# Editing a nanobody against Gar1

The target is the H/ACA RNA-protein complex protein Gar1, from the TACK group.

Target sequence: MKNIGKIVHYTKFKVFVAESKRMVPLNTSIYDDRKRKIGVVTDVIGPINKPYLVIKPLVNKPEKYVGKEIYVLRVK

Starting nanobody, numbered sequentially rather than by an antibody scheme: QVQLVESGGGLVQVGGSLRLSCVVSGSVFEPLYEGWYRQAPGKRREMVADIILEDIINYAGSVKGRFTISRDNAKKTSYLQMNNVKPEDTGVYYCRLLTPNSYWGQGTQVTVSS

Computed backbone of the complex, before any changes:
Amino acid sequence: MKNIGKIVHYTKFKVFVAESKRMVPLNTSIYDDRKRKIGVVTDVIGPINKPYLVIKPLVNKPEKYVGKEIYVLRVK
Amino acid sequence: QVQLVESGGGLVQVGGSLRLSCVVSGSVFEPLYEGWYRQAPGKRREMVADIILEDIINYAGSVKGRFTISRDNAKKTSYLQMNNVKPEDTGVYYCRLLTPNSYWGQGTQVTVSS
């Protein structure tokens, strides 16, 4: 798994916003540091060199994930 | 239904100023994202300026220091103030809103002439 950034906010729209080191495709699965799937990318916004990911959470108590690092699977 | 309508485009001389407006209609709380994009002929649509989470403001390097994005919540309107315009600023300007559904306006033409 590859660290790509961190969750910076859980919004009133019930989505994560995360900083990312890189652009990722829509529908990319997002994982925590324990290799658990925690969400799916629904949009990529911001500048190309400083993108932000909008992520639909797949976890209970999403608020607890703010500040956590996020990971993607290695593409084969 | 959410609709975005851009206005304020037109002809402007090099070095001049222009203000674009994007009026949001429909049932929308404060969005998580507002963005202005532009597309010149033969080029891909590119982000010009945006506001993420109401307080993270980004600009494309080519417009930094010349353009300013802002919002009037009472009027549900986003603005792009374009100062010291250059020929390369010519294009169709689009506003975008994310709620998290994505909405686009139909665009407004800006033409910079000498």

However plausible, the structures and binding effects described here are predictions, not measurements.

## I52F and N58W

In the binder's CDR2, Ile52 rests against target Ile45 and Tyr52, and Asn58 against target Pro47. Does I52F with N58W improve binding, or is it a liability?

It's a severe predicted liability. No reliable bound structure emerges, so crowding by the two rings is only a guess. The starting design remains the template, the best design so far, on which each variant is built.

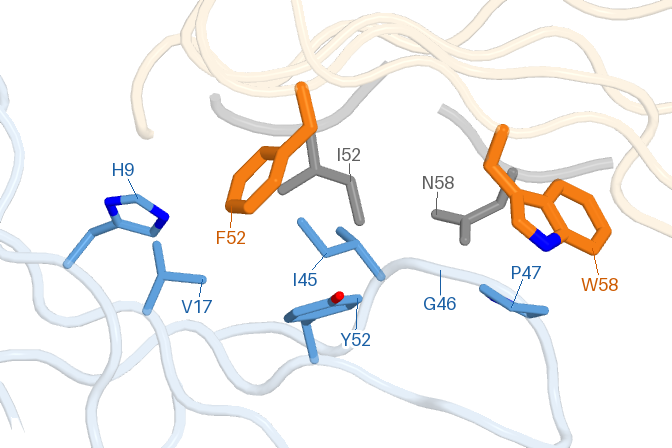
I52F and N58W near target Ile45, Pro47 and Tyr52, with old side chains gray, new ones orange and target residues blue. Each close-up shows one of several predicted models, with close polar atoms joined by dashes; a bond that most other predictions lack is treated as absent in the text.

## L53I

Binder Leu53, in CDR2, touches target His9 and Val17. Does L53I hurt or help binding?

Neither, according to the prediction. Isoleucine meets the same two residues, suggesting that this spot accepts either branching pattern. The template keeps leucine.

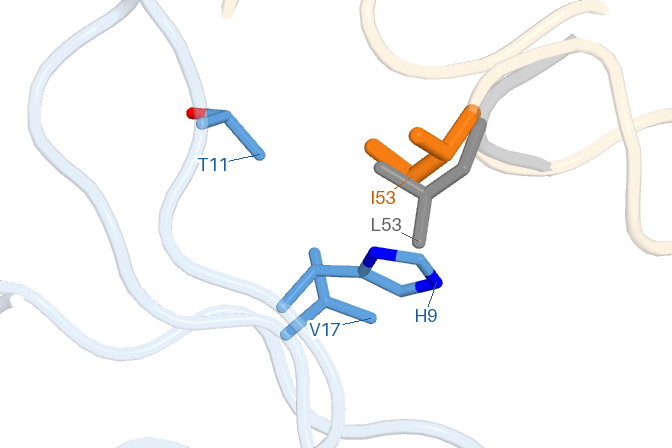
L53I beside target His9, Thr11 and Val17.

## F29D and P100E

The binder's CDR1 Phe29 has no steady target contact, while its CDR3 Pro100 lies against target Phe13 and Val15. Does the variant with F29D and P100E bind more tightly or more loosely than the template?

More tightly, as modelled, and both edits join the template. Asp29 grazes target Lys12, and Glu100 keeps only Phe13. Binder Leu32 gains target Thr11 and binder Thr99 gains Phe13, while binder Leu98 leaves target Asp43. Negative charge near Lys12 or resettled loops may explain the gain, but neither edit can be credited alone.

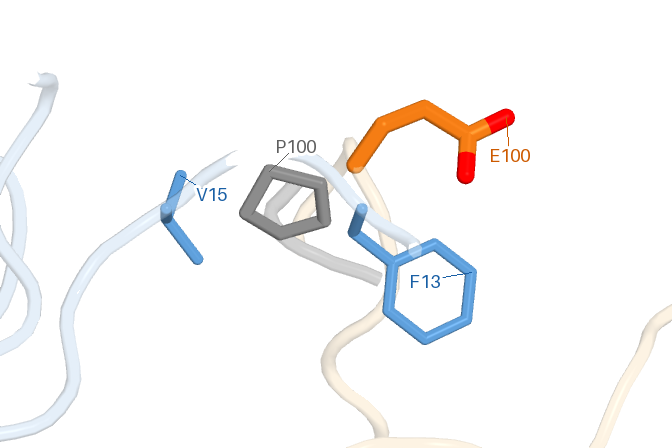
P100E beside target Phe13 and Val15.

## L32D and Y33V

In the binder's CDR1, Leu32 contacts target Thr11 and Phe13, and Tyr33 contacts target Ile45. If you tried L32D with Y33V, what would you anticipate for binding?

A decline is predicted, so the template stands. Asp32 keeps both neighbors and hydrogen-bonds to Thr11, and Val33 still reaches Ile45. The new bond probably cannot repay placing a charge on a largely nonpolar patch while shrinking the adjacent side chain.

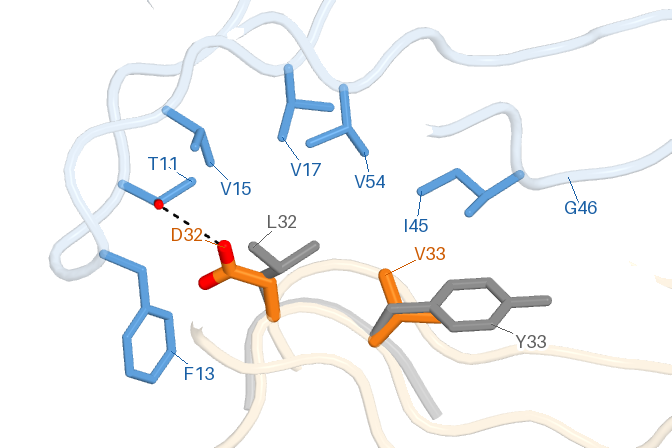
L32D and Y33V near target Thr11, Phe13 and Ile45.

## I56E and Y59F

In the binder's CDR2, Ile56 leans on target Tyr52, and Tyr59 has no steady partner. Would you rate I56E with Y59F as positive, negative or null for affinity?

Strongly negative in the prediction, and both edits are dropped. Glu56 stays against Tyr52, hydrogen-bonds to it and forms a salt bridge with target Lys50, while Phe59 remains unengaged. These contacts don't explain the loss, though pulling water away from a carboxylate can cost more than its new bonds return.

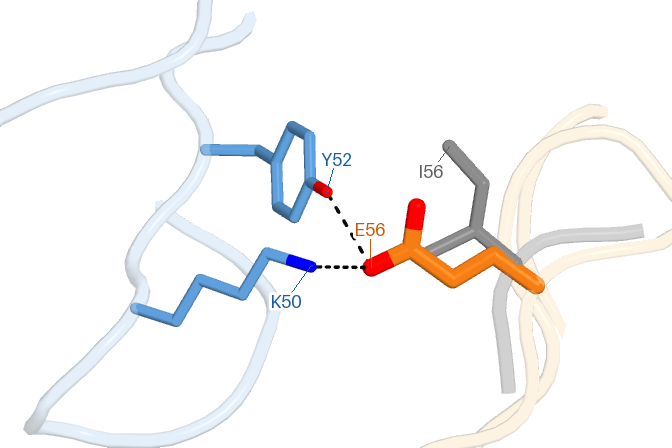
I56E beside target Lys50 and Tyr52.

## P31A and N58R

Binder Pro31, in CDR1, brushes target Phe13, and binder Asn58 sits on target Pro47. Is P31A with N58R an improvement or a liability?

A large computed liability, leaving the template unchanged. Ala31 makes no steady contact, while Arg58 keeps Pro47, adds target Tyr52 and hydrogen-bonds to the backbone of target Lys50.

Other contacts shift. Binder Tyr37 replaces binder Asp50 in bonding to the target's Gly46 backbone, and binder Leu32 takes over target Val17 from binder Leu53. Binder Glu30 settles against target Lys12, and binder Ile56 loses Tyr52. The long arginine, the loss of a rigid proline or both may disturb the wider fit.

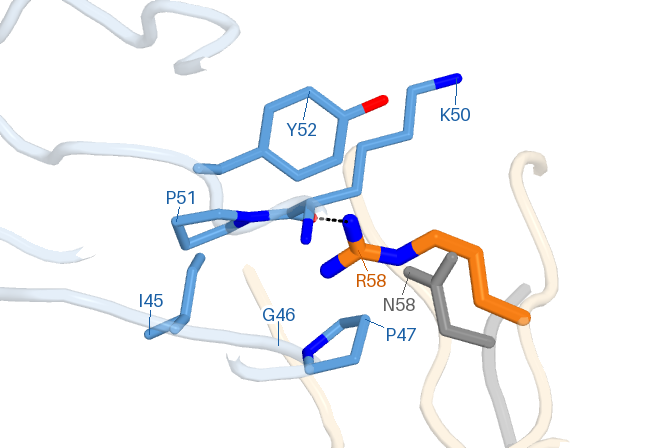
N58R near target Gly46, Pro47, Lys50 and Tyr52.

## L32D and D50E

Binder Leu32 touches target Thr11 and Phe13, and binder Asp50, in CDR2, hydrogen-bonds to the backbone of target Gly46. Do L32D and D50E together hurt or help?

They are predicted to hurt badly, and neither is kept. The binder cannot be placed with confidence, so its contacts are unknown. Both variants carrying Asp32 fare poorly, which hints that the charge is unwelcome, but the longer acid at position 50 may also contribute.

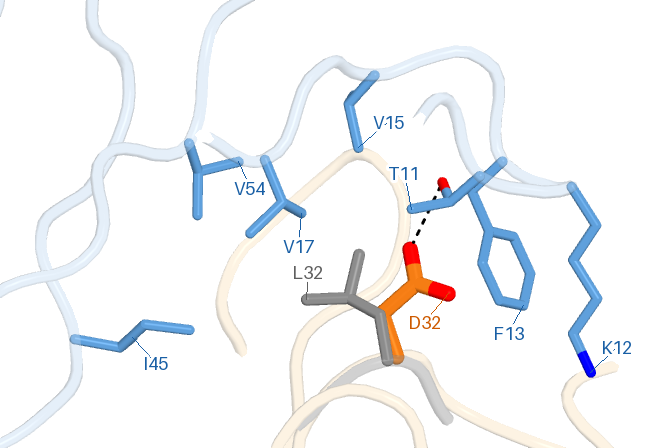
L32D among target Thr11, Phe13, Val15 and Val17.

## E30D

Binder Glu30, in CDR1, makes a backbone hydrogen bond with target Lys12. Does the E30D variant bind more tightly or more loosely than the template?

Neither; it is expected to bind about as well. Asp30 forms a salt bridge with the same lysine, apparently trading one polar contact for another of similar worth. Glu30 stays.

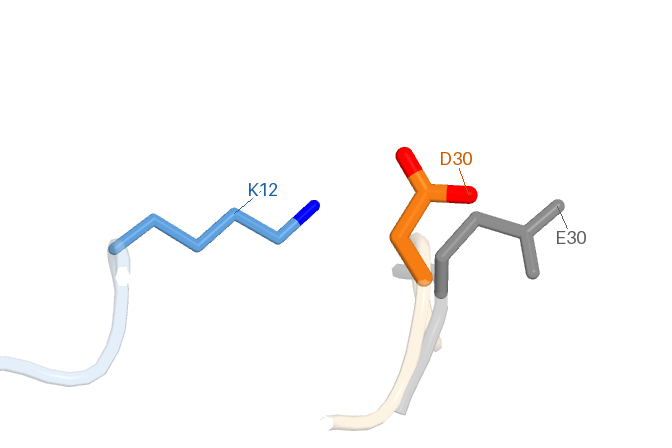
E30D beside target Lys12.

## N58L

Binder Asn58 rests on target Pro47. What would you anticipate from N58L alone?

Essentially no change in predicted binding, so the template keeps asparagine. Leu58 touches target Pro47, Lys50 and Tyr52, and binder Asp29 gains a backbone hydrogen bond and a salt bridge with target Lys12. Leucine seems to fit, but added contacts need not make a better design.

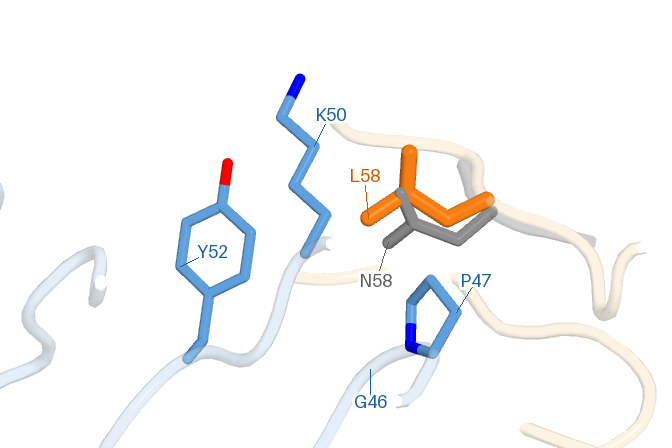
N58L near target Pro47, Lys50 and Tyr52.

## N58Y and Y59E

Binder Asn58 still meets target Pro47, and its neighbor Tyr59 has no lasting contact. Is N58Y with Y59E positive, negative or null for affinity?

Sharply negative, by the prediction, and the pair is discarded. Tyr58 lies against target Pro47, Lys50 and Tyr52 and hydrogen-bonds to the last, while Glu59 finds no steady partner. The contacts offer no clear cause; the ring may fit awkwardly, or Tyr59 may support the binder's own structure.

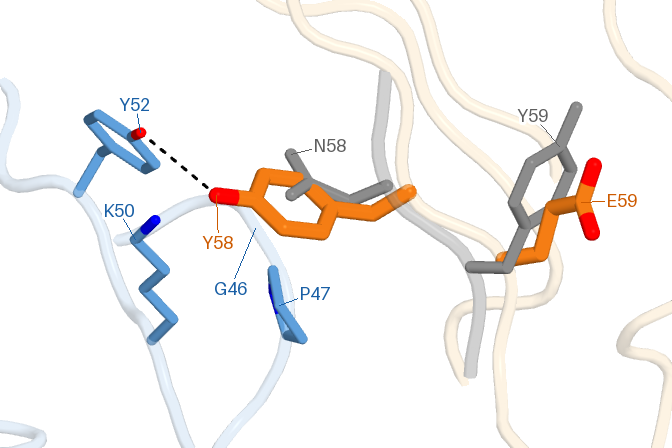
N58Y and Y59E with target Pro47, Lys50 and Tyr52.

## E54G and N58L

In the binder's CDR2, Glu54 has no steady hold on the target, and Asn58 touches target Pro47. Does E54G with N58L improve binding, or is it a liability?

It improves predicted binding, and both edits enter the template. Leu58 contacts target Pro47 and Tyr52, binder Asp29 gains a backbone hydrogen bond with target Lys12, and Gly54 stays unengaged. Since N58L alone is neutral, the gain points to E54G, by itself or together with leucine. Glycine may ease the loop's turn or remove an unhelpful charge.

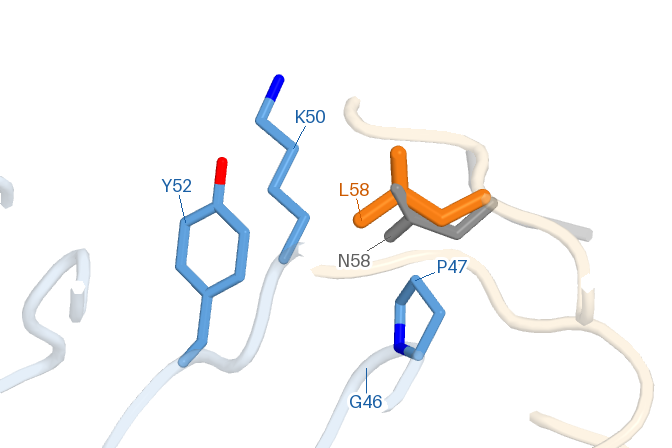
N58L beside target Gly46, Pro47, Lys50 and Tyr52.

## I56T and Y59F

Binder Ile56 presses on target Tyr52, and binder Tyr59 now skims target Pro47. Would you say I56T with Y59F hurts or helps?

It hurts modelled binding greatly, and the template holds. Thr56 hardly reaches Tyr52, while Phe59 still skims Pro47. Losing nonpolar cover on Tyr52 is a plausible cause, but both variants that replace Ile56 also carry Y59F, so the missing hydroxyl could matter too.

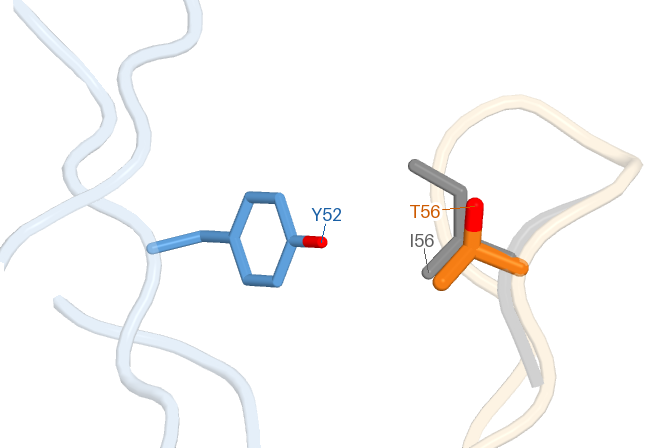
I56T beside target Tyr52.

## D29S and L58V

Binder Asp29 has a backbone hydrogen bond with target Lys12, and binder Leu58 spans target Pro47 and Tyr52. Do D29S and L58V make binding tighter or looser?

Much looser in the prediction, unfortunately, so neither carries forward. There is no trustworthy bound structure to inspect. Losing the charge near Lys12 or shortening the reach at position 58 could be responsible.

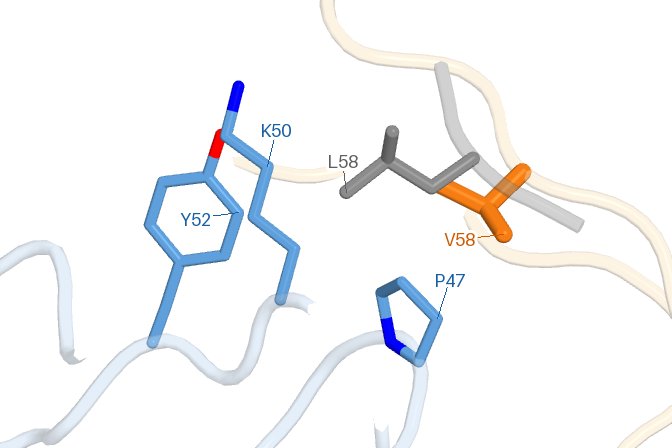
L58V near target Pro47, Lys50 and Tyr52.

## L58F and T99S

Binder Leu58 contacts target Pro47 and Tyr52, and binder Thr99, in CDR3, contacts target Phe13. If you tried L58F with T99S, what outcome would you expect?

A computed decline, and the template is retained. Phe58 adds target Lys50 and Ser99 keeps Phe13, but the binder's framework Met47 loses target Gly46 and its Glu100 loses Phe13. A bulkier ring or a missing methyl group may shift the binder enough to loosen packing elsewhere.

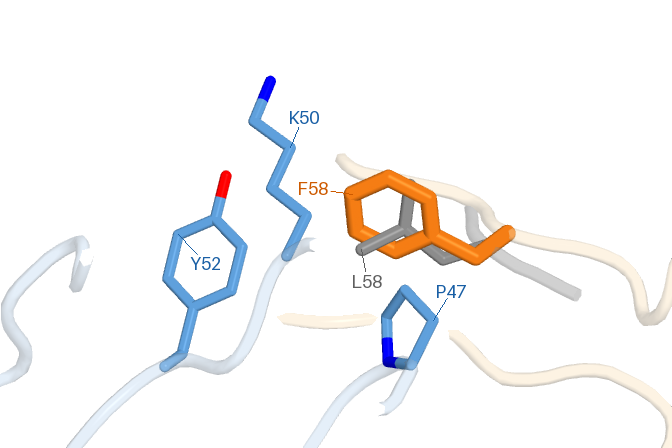
L58F beside target Pro47, Lys50 and Tyr52.

## E30D on the current template

Binder Glu30 now forms a salt bridge with target Lys12. How would you rate E30D for affinity here: positive, negative or null?

Null, as predicted, and Glu30 stays. The shorter Asp30 only brushes target Lys12 and Phe13, which suggests that the salt bridge contributes little.

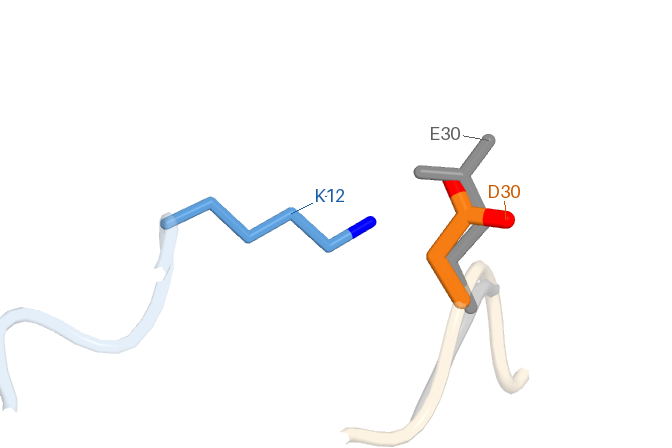
E30D near target Lys12.

## L32F

Binder Leu32 sits against target Thr11 and Phe13. Is L32F an improvement or a liability?

It improves predicted binding and joins the template. Phe32 keeps both contacts and extends to target Val15, Val17 and Val54. Binder Asp29 now meets Phe13, while its hydrogen bond and binder Glu30's salt bridge to target Lys12 disappear. The ring probably covers this valine-rich strand surface more fully than leucine, consistent with the poor showing of the Asp32 variants.

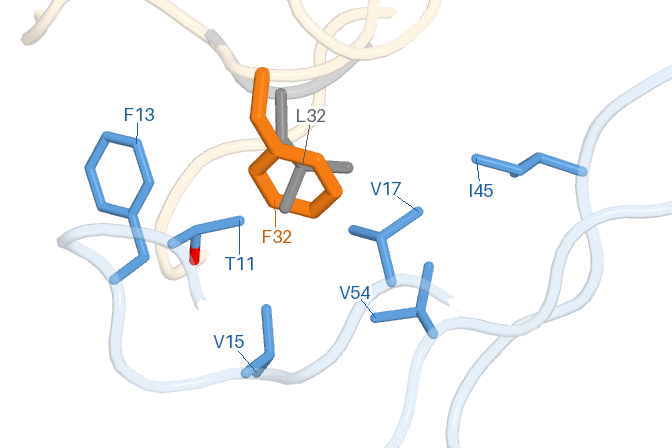
L32F among target Thr11, Phe13, Val15, Val17 and Val54.

## D50S and R96F

Binder Asp50 hydrogen-bonds to the target's Gly46 backbone, and binder Arg96, in CDR3, forms a salt bridge with target Asp43. Does D50S with R96F hurt or help?

It hurts predicted binding severely and is not adopted. Ser50 scarcely touches Gly46 and Phe96 has no steady contact, although binder Leu98 returns to Asp43. One or both polar links probably anchor the binder, but this variant cannot separate them.

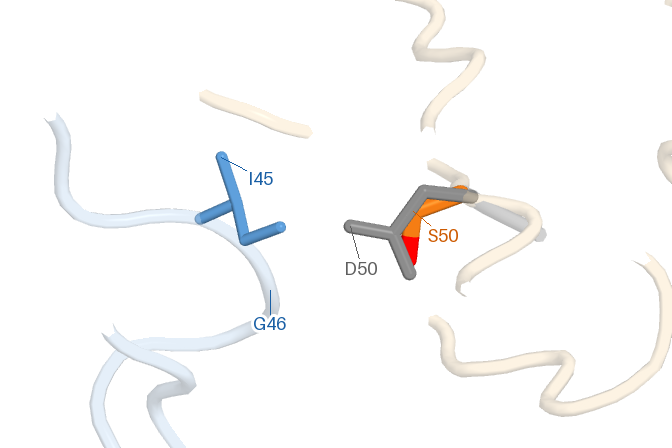
D50S beside target Ile45 and Gly46.

## The design with F29D, L32F, E54G, N58L and P100E

The best design overall carries these five edits. It is predicted to bind far better than the start, with a confidently modelled interface.

Final sequence: QVQLVESGGGLVQVGGSLRLSCVVSGSVDEPFYEGWYRQAPGKRREMVADIILGDIILYAGSVKGRFTISRDNAKKTSYLQMNNVKPEDTGVYYCRLLTENSYWGQGTQVTVSS

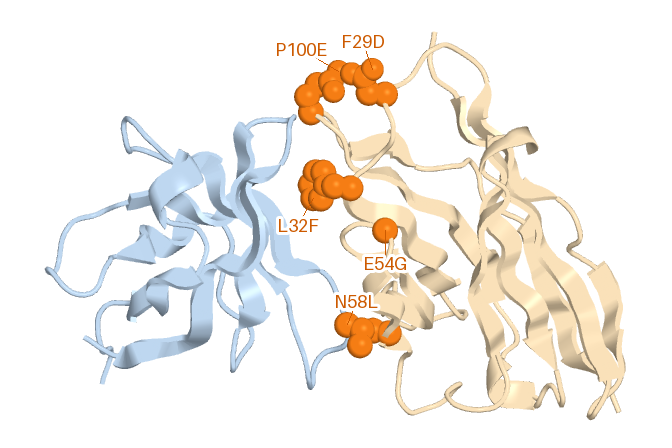
The final complex, with the target pale blue, the binder pale orange and side chains that differ from the start as orange spheres.

## What does Gar1 want from a binder?

The predictions favor nonpolar cover on the target's strands and adjoining loops. The clearest case is phenylalanine at binder position 32, over target Thr11, Phe13, Val15, Val17 and Val54. Binder Tyr33 and Ile52 cover target Ile45, binder Ile52, Ile56 and Leu58 meet target Tyr52, and binder Met47 and Leu58 meet target Pro47. Either leucine or isoleucine serves at position 53.

The favored design also keeps binder Asp50 on the target's Gly46 backbone and binder Arg96 on target Asp43. Its Asp29, Thr99 and Glu100 gather around target Phe13, and its Gly54 appears to help without steady contact.

The predictions argue against aspartate at binder position 32, polar replacements for Ile56, aromatic residues, arginine or valine at 58, and disturbing Asp50, Ile52, Tyr59 or Arg96, though each warning rests on paired edits. Salt bridges to target Lys12 or Lys50 bring no evident reward, and extra contacts alone are a poor guide to predicted binding.